# Fitting a nanobody to a bacterial thioredoxin family protein

Our target is a thioredoxin family protein from Bacillales, possibly a single domain of it.

Here is its sequence: MNEWTKEQFLKRLEKGDSGTLYLYTPLCGTCKVAGKMVEVLHEMFPKLSMGKADVNYLPDLAGKFQIESVPCLLLFKNGEVIEKIYAFYSVPFLYEKLTSL

And here is our starting nanobody: QVQLQESGGGLVQAGGSLRLSCTTSGRLFGGGLLSWFRQAPGEEREFVGAIIVSSGKTYYADSVKGRFTISRDNAKNTFYLQMNSLKTEDTAVYYCAAFELDGSLYFEDANEYWGQGTQVTVSS

Computed backbone of the complex, before any changes:
Amino acid sequence: MNEWTKEQFLKRLEKGDSGTLYLYTPLCGTCKVAGKMVEVLHEMFPKLSMGKADVNYLPDLAGKFQIESVPCLLLFKNGEVIEKIYAFYSVPFLYEKLTSL
Amino acid sequence: QVQLQESGGGLVQAGGSLRLSCTTSGRLFGGGLLSWFRQAPGEEREFVGAIIVSSGKTYYADSVKGRFTISRDNAKNTFYLQMNSLKTEDTAVYYCAAFELDGSLYFEDANEYWGQGTQVTVSS
Repeated sequence: MNEWTKEQFLKRLEKGDSGTLYLYTPLCGTCKVAGKMVEVLHEMFPKLSMGKADVNYLPDLAGKFQIESVPCLLLFKNGEVIEKIYAFYSVPFLYEKLTSL
Repeated sequence: QVQLQESGGGLVQAGGSLRLSCTTSGRLFGGGLLSWFRQAPGEEREFVGAIIVSSGKTYYADSVKGRFTISRDNAKNTFYLQMNSLKTEDTAVYYCAAFELDGSLYFEDANEYWGQGTQVTVSS
């Protein structure tokens, strides 16, 4: 799953893409497992636009979307952020969320 | 630890059917996902389908939807991929996988397990 810059993410929204942005930090203890869950989902949804980013390099975006903690999964549909997920629970839970995109 | 072994691969004519089996051993937690993937020579690995251990719900890639079915045998620790209406494009090594991924604080539960693969060849 590719690392995205702010500009790369915003361009995908401008194009009307659907997918996810996985937000993490290197020092986040729970982000390793959460990131692995999203990597599994990436293999299961090849048509979705899915990327990741270290939120430390995205302060403007964190403010704009009111990102309160990591791990965080932003869901976007047709160029609009429609959901923020902080509690990942399980791969099946996230799978069901992504099927609606 | 979970161990996986595929069986049932072989040569089949286009339009035919084949059933793959994946025997699981060891303990799976209730949040587990059992999956089939495939990889053709020179291609990236492709998701085929999955079954959720706890609910029995199944999911399929668009390329196989309506032709492939995943099921489980509760008594045999085995799950299956029934492949119908096979096409030459379905030729690949098929892998079963188990994902025990929980977003809780238990990092030791973040494991993935893969079988060795079984060859499926669909001839025209």

The site on the target is mostly helical: V33, K36, M37, V40, E43, M44, V91, P92, Y95 and E96 lie in helices, while K47, Y89 and S90 lie in loops.

Every structure and binding effect here is computed rather than measured. Each design makes swaps in the best design so far, and we number the nanobody sequentially, without an antibody scheme. Its binding loops are CDR1, CDR2 and CDR3.

## 1. Y59I and D102S

We begin with Y59I, removing an aromatic ring from CDR2, and D102S, removing a charge from CDR3. The starting nanobody cannot be placed reliably on the target, so neither old residue has known partners. The pair is predicted to diminish binding. Placement stays uncertain, and we cannot separate their effects.

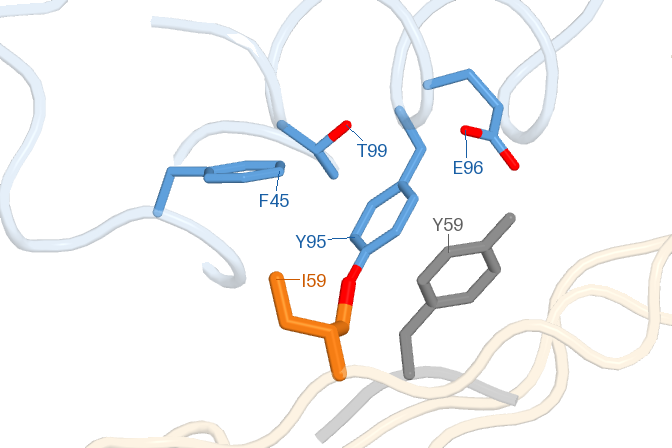
Y59I is shown with target F45, Y95, E96 and T99, with the old side chain gray, the new one orange and the target's residues blue. In every panel, a dashed line is a polar contact in that particular model; some don't hold up in repeat predictions, and the text doesn't count them.

## 2. F99N and L105S

Back at the start, F99N and L105S replace two hydrophobic CDR3 residues, their contacts unknown, with polar ones. This design is a poorer predicted binder. Losing nonpolar surface may matter, but we have no dependable structure to check.

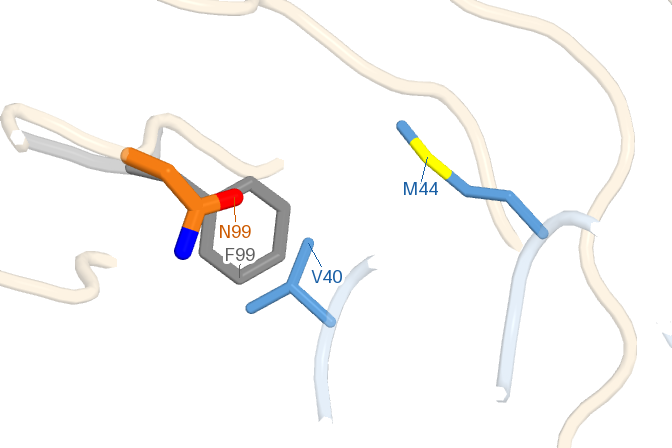
F99N is shown with target V40 and M44.

## 3. S35Q

S35Q lengthens a small polar residue at the end of CDR1, again without known partners. The swap is predicted to diminish binding, and the unsettled complex offers no explanation.

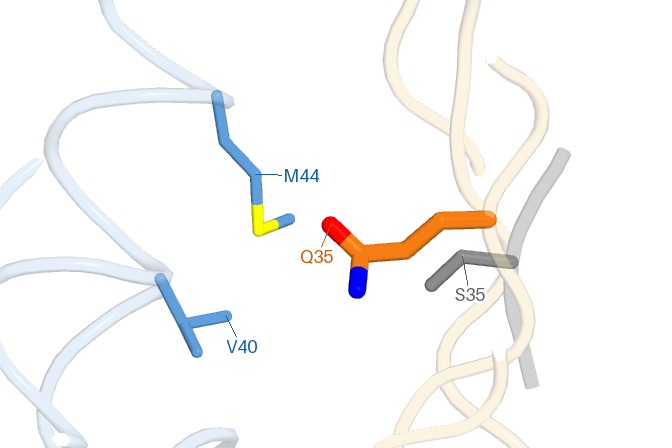
S35Q appears with target V40 and M44.

## 4. F99V

Now F99V keeps this CDR3 position hydrophobic but trades its ring for a short branch. We get a poorer predicted binder. The pose remains uncertain, though hydrophobicity alone seems insufficient here.

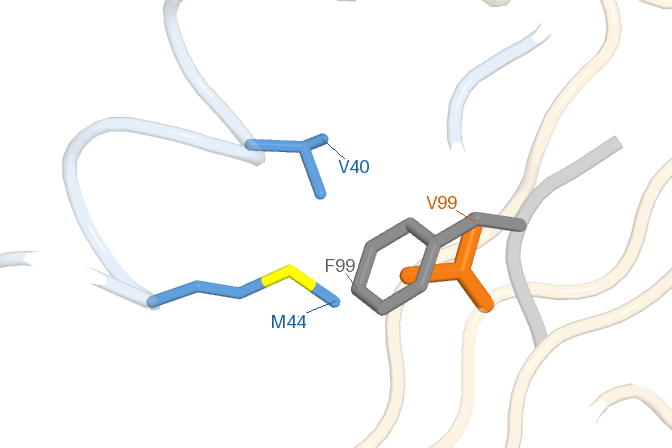
F99V appears with target V40 and M44.

## 5. F99G

F99G removes that side chain altogether. This is also predicted to diminish binding, with no reliable pose. Together with valine, it suggests that phenylalanine's large ring is useful.

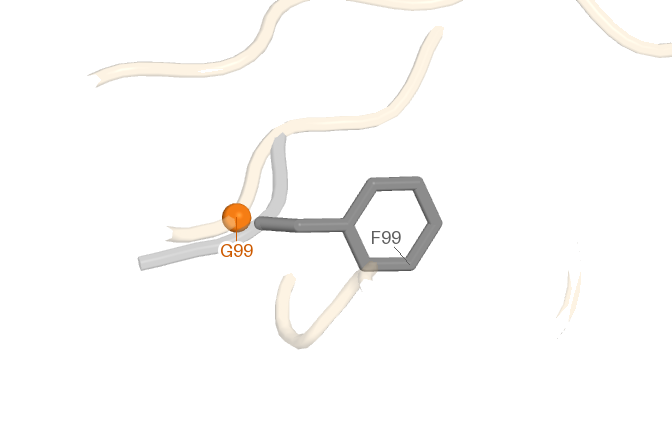
F99G is shown with the old binder laid onto the new pose and no target residue close enough to draw.

## 6. G32A and L33M

In CDR1, G32A adds a methyl group and L33M replaces a branched side chain with a more flexible one. Neither old residue has known contacts. The design is a better predicted binder, and we carry both swaps forward.

We now have a credible pose. Binder M33 rests against target M44, V91 and P92, while A32 makes no consistent contact. Methionine may mould itself to this nonpolar patch, or alanine may steady the loop; we cannot credit either alone.

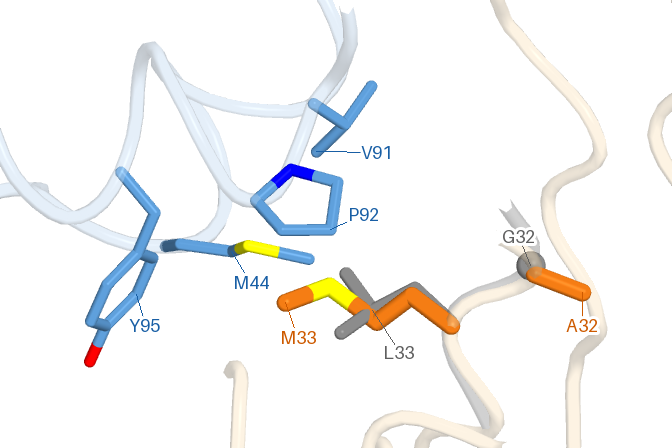
G32A and L33M are shown with target M44, V91, P92 and Y95.

## 7. I52M and Y59D

In CDR2 we try I52M and Y59D. Binder I52 lies against target P92, and Y59 rests on target Y95 and E96, hydrogen bonding to the latter. Predicted binding is about the same, so we keep neither.

M52 still meets P92, and D59 hydrogen bonds to Y95. The pose shifts: binder M33, F37 and F99 gain contacts while L101 and A110 lose some, perhaps balancing out.

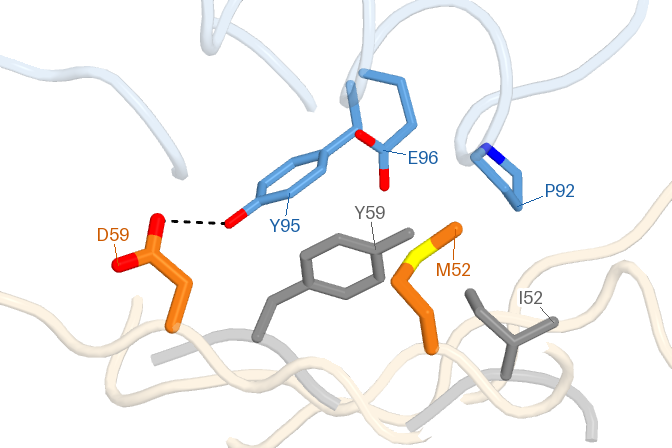
I52M and Y59D appear with target P92, Y95 and E96.

## 8. I52S

I52S puts a small hydroxyl side chain where isoleucine meets target P92. It is predicted to boost binding greatly, giving us a new best design so far.

Serine still touches P92. Elsewhere, binder M33 gains target Y95 and framework F37 gains target M44, although binder E112 loses its salt bridge to target K36. A small, neutral residue may let the neighbouring hydrophobic surfaces settle together.

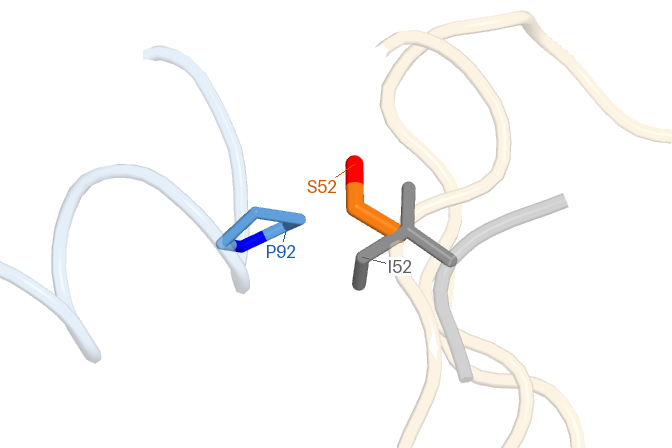
I52S is shown with target P92.

## 9. G31L

G31L adds a bulky hydrophobic group in CDR1, where glycine only grazes target S90, V91 and P92. This is a far poorer predicted binder, and it no longer has a reliable pose. Leucine may disturb how the loop sits at this edge.

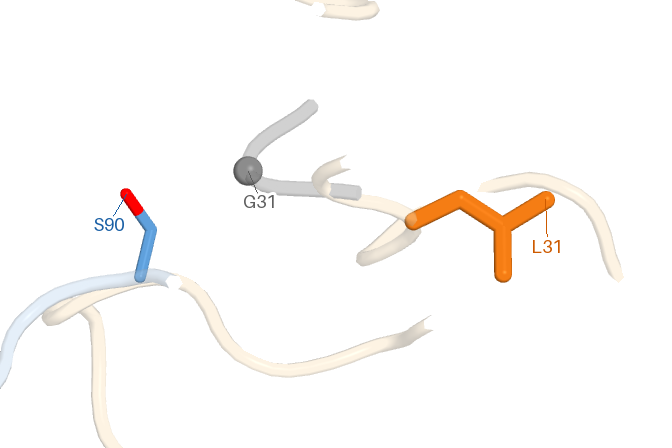
G31L is shown with target S90, the variant laid onto the earlier design's pose.

## 10. G31A

G31A gives the same lightly touching glycine just a methyl group. The swap is predicted to diminish binding. Alanine finds no lasting target contact, so it may alter the loop's preferred shape while offering nothing in return.

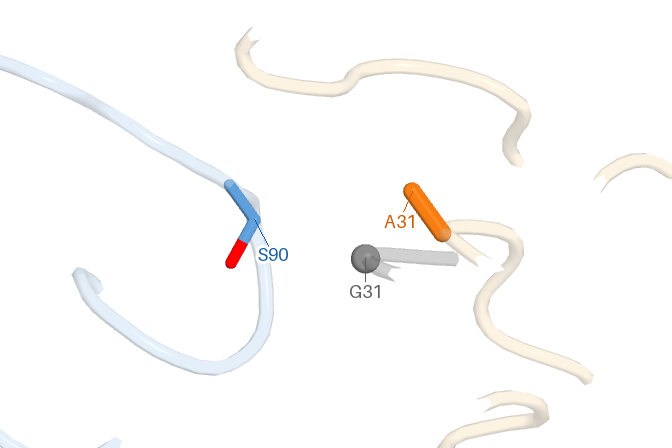
G31A appears with target S90.

## 11. S52D

S52D introduces a negative charge where the CDR2 serine touches target P92. The result is a much poorer predicted binder. Aspartate keeps that contact, but binder A110 loses target V33. Pulling a charge away from water to face a nonpolar proline is probably costly.

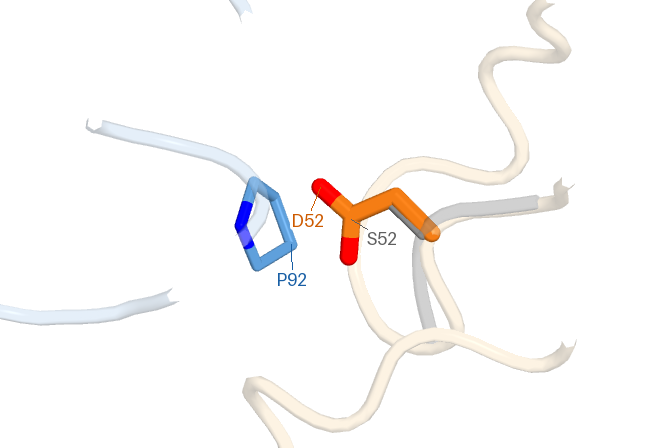
S52D appears with target P92.

## 12. G103D and D109E

In CDR3, G103D adds an acid and D109E lengthens one. The old residues just brush target Y89 and V33, respectively. Predicted binding is essentially unchanged, and we leave both swaps behind. The new side chains remain marginal, which may explain the tolerance, although binder F37 loses contact with target E43.

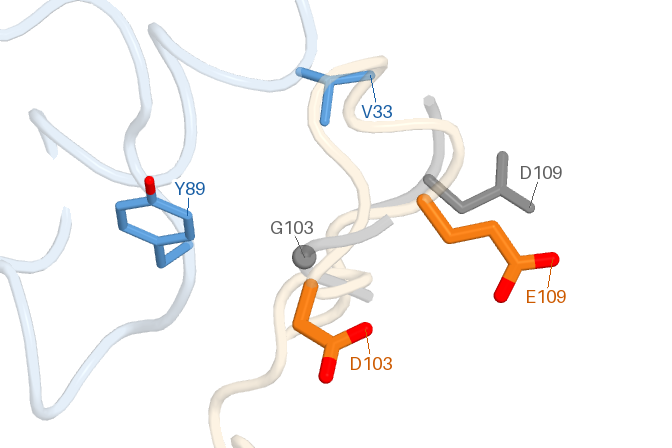
G103D and D109E are shown with target V33 and Y89.

## 13. L101D

L101D places an acid where a CDR3 leucine nestles against target M37 and F88. It is predicted to diminish binding sharply, and the pose becomes uncertain. Those nonpolar side chains probably cannot compensate for burying a charge.

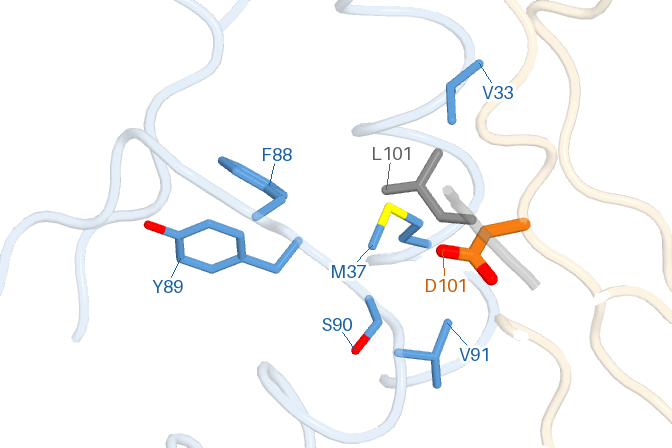
L101D is shown with target V33, M37, F88, Y89, S90 and V91.

## 14. L101W

L101W offers the same target pair, M37 and F88, a large aromatic group. This design is a far poorer predicted binder too. Tryptophan keeps M37 but exchanges F88 for target Y89 and S90. Shape seems to matter here as well as hydrophobicity.

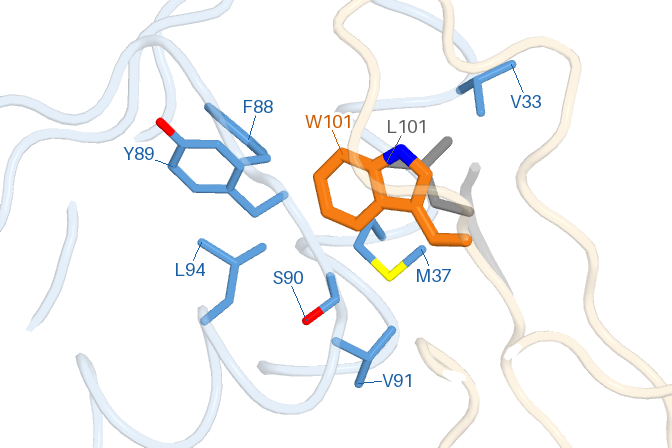
L101W appears with target residues including M37, F88, Y89 and S90.

## 15. F99Y and G103Y

F99Y and G103Y put two tyrosines into CDR3. F99 sits against target V40, M44 and V91, while G103 skims target Y89. Together the swaps are predicted to diminish binding.

Y99 keeps V40 and M44 but loses V91. Y103 spreads across target T30, A34, P71, F88 and Y89, with a hydrogen bond between its backbone and that of Y89. Binder L101 gains target K36 and V40, and binder E112 regains its salt bridge to K36. So added contacts do not guarantee improvement. Perhaps the hydroxyl at 99 suits its nonpolar surroundings badly, but neither swap is isolated.

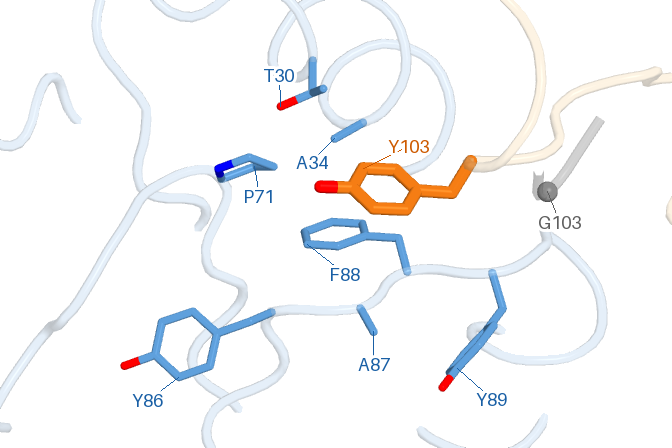
G103Y is shown with target residues including T30, A34, P71, F88 and Y89, the old binder laid onto the new pose.

## 16. A110L

A110L enlarges a CDR3 alanine that touches target V33 and M37. We get a better predicted binder and keep the swap.

Leucine meets target K36, M37 and V91, while binder F37 loses target E43. The longer side chain probably covers more nonpolar surface, including the hydrocarbon stem of the lysine.

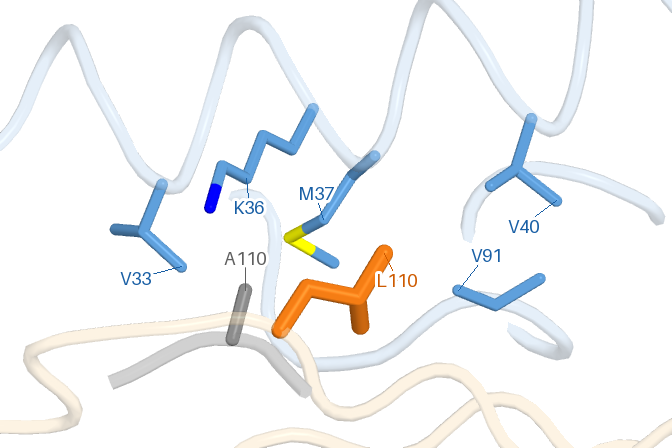
A110L appears with target V33, K36, M37, V40 and V91.

## 17. G31N and S54G

G31N adds a polar amide where CDR1 grazes target S90, V91 and P92, and S54G trims a CDR2 serine with no regular target contact. The pair is predicted to boost binding, and both are carried forward.

N31 still only grazes those residues and G54 has no steady partner, but binder L101 gains target S90. Asparagine may suit this edge better than alanine or leucine, or glycine may relax CDR2. The contacts do not settle it.

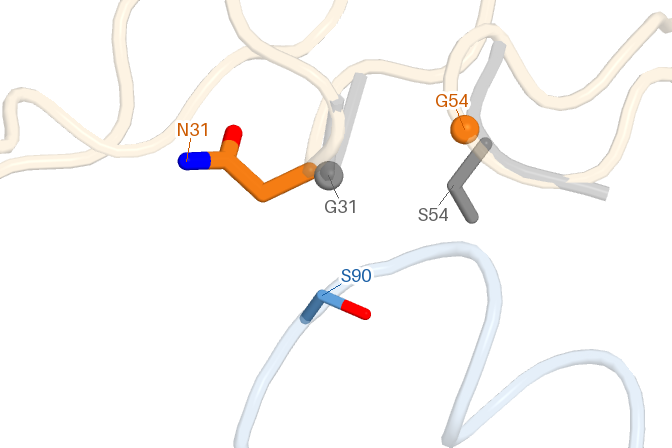
G31N and S54G are shown with target S90.

## 18. S104I

S104I puts a hydrophobic branch in place of a CDR3 serine that has no stable contact with the target. Predicted binding stays about level, so serine remains. Isoleucine finds no steady partner either, which probably explains the indifference.

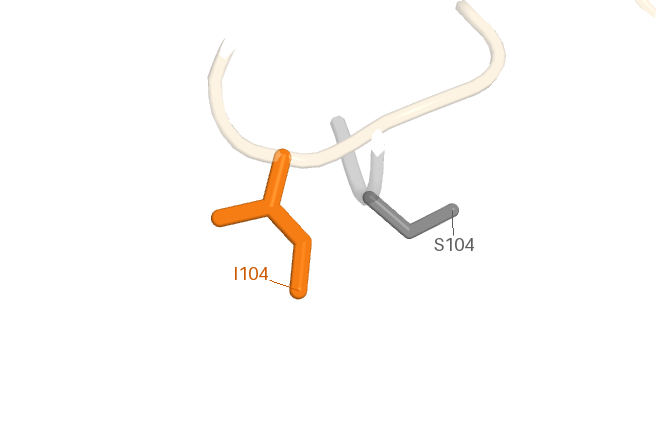
S104I is shown with no target residue near enough to draw.

## What this target wants

The best design overall is design 17, carrying G31N, G32A, L33M, I52S, S54G and A110L. It is a far better predicted binder than the start, with a confidently modelled interface.

Here is its sequence: QVQLQESGGGLVQAGGSLRLSCTTSGRLFGNAMLSWFRQAPGEEREFVGAISVGSGKTYYADSVKGRFTISRDNAKNTFYLQMNSLKTEDTAVYYCAAFELDGSLYFEDLNEYWGQGTQVTVSS

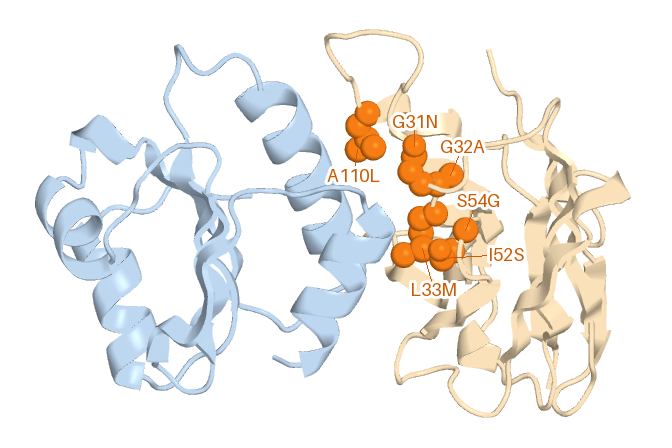
The whole final complex is shown with the target pale blue, the binder pale orange and side chains that differ from the start as orange spheres.

The predictions favor a fitted hydrophobic centre. Binder M33 covers target V91, P92 and Y95; F99 covers target V40 and M44; L101 meets target M37 and S90; and L110 reaches target K36, M37 and V91. From the framework, F37 and F47 both press on target M44, with F47 also touching Y95.

Polar partners surround that centre. Binder R45, K57 and D109 form modelled salt bridges with target E43, E96 and K36, respectively, and binder Y59 rests on target Y95 and hydrogen bonds to E96.

For your own design, the predictions favor phenylalanine at 99, leucine at 101 and 110, and small, neutral serine at 52 against target P92. They support A32 with M33, and N31 with G54, only as pairs. They disfavor an acid at 52 or 101, tryptophan at 101, a smaller residue at 99, and nonpolar side chains at 31.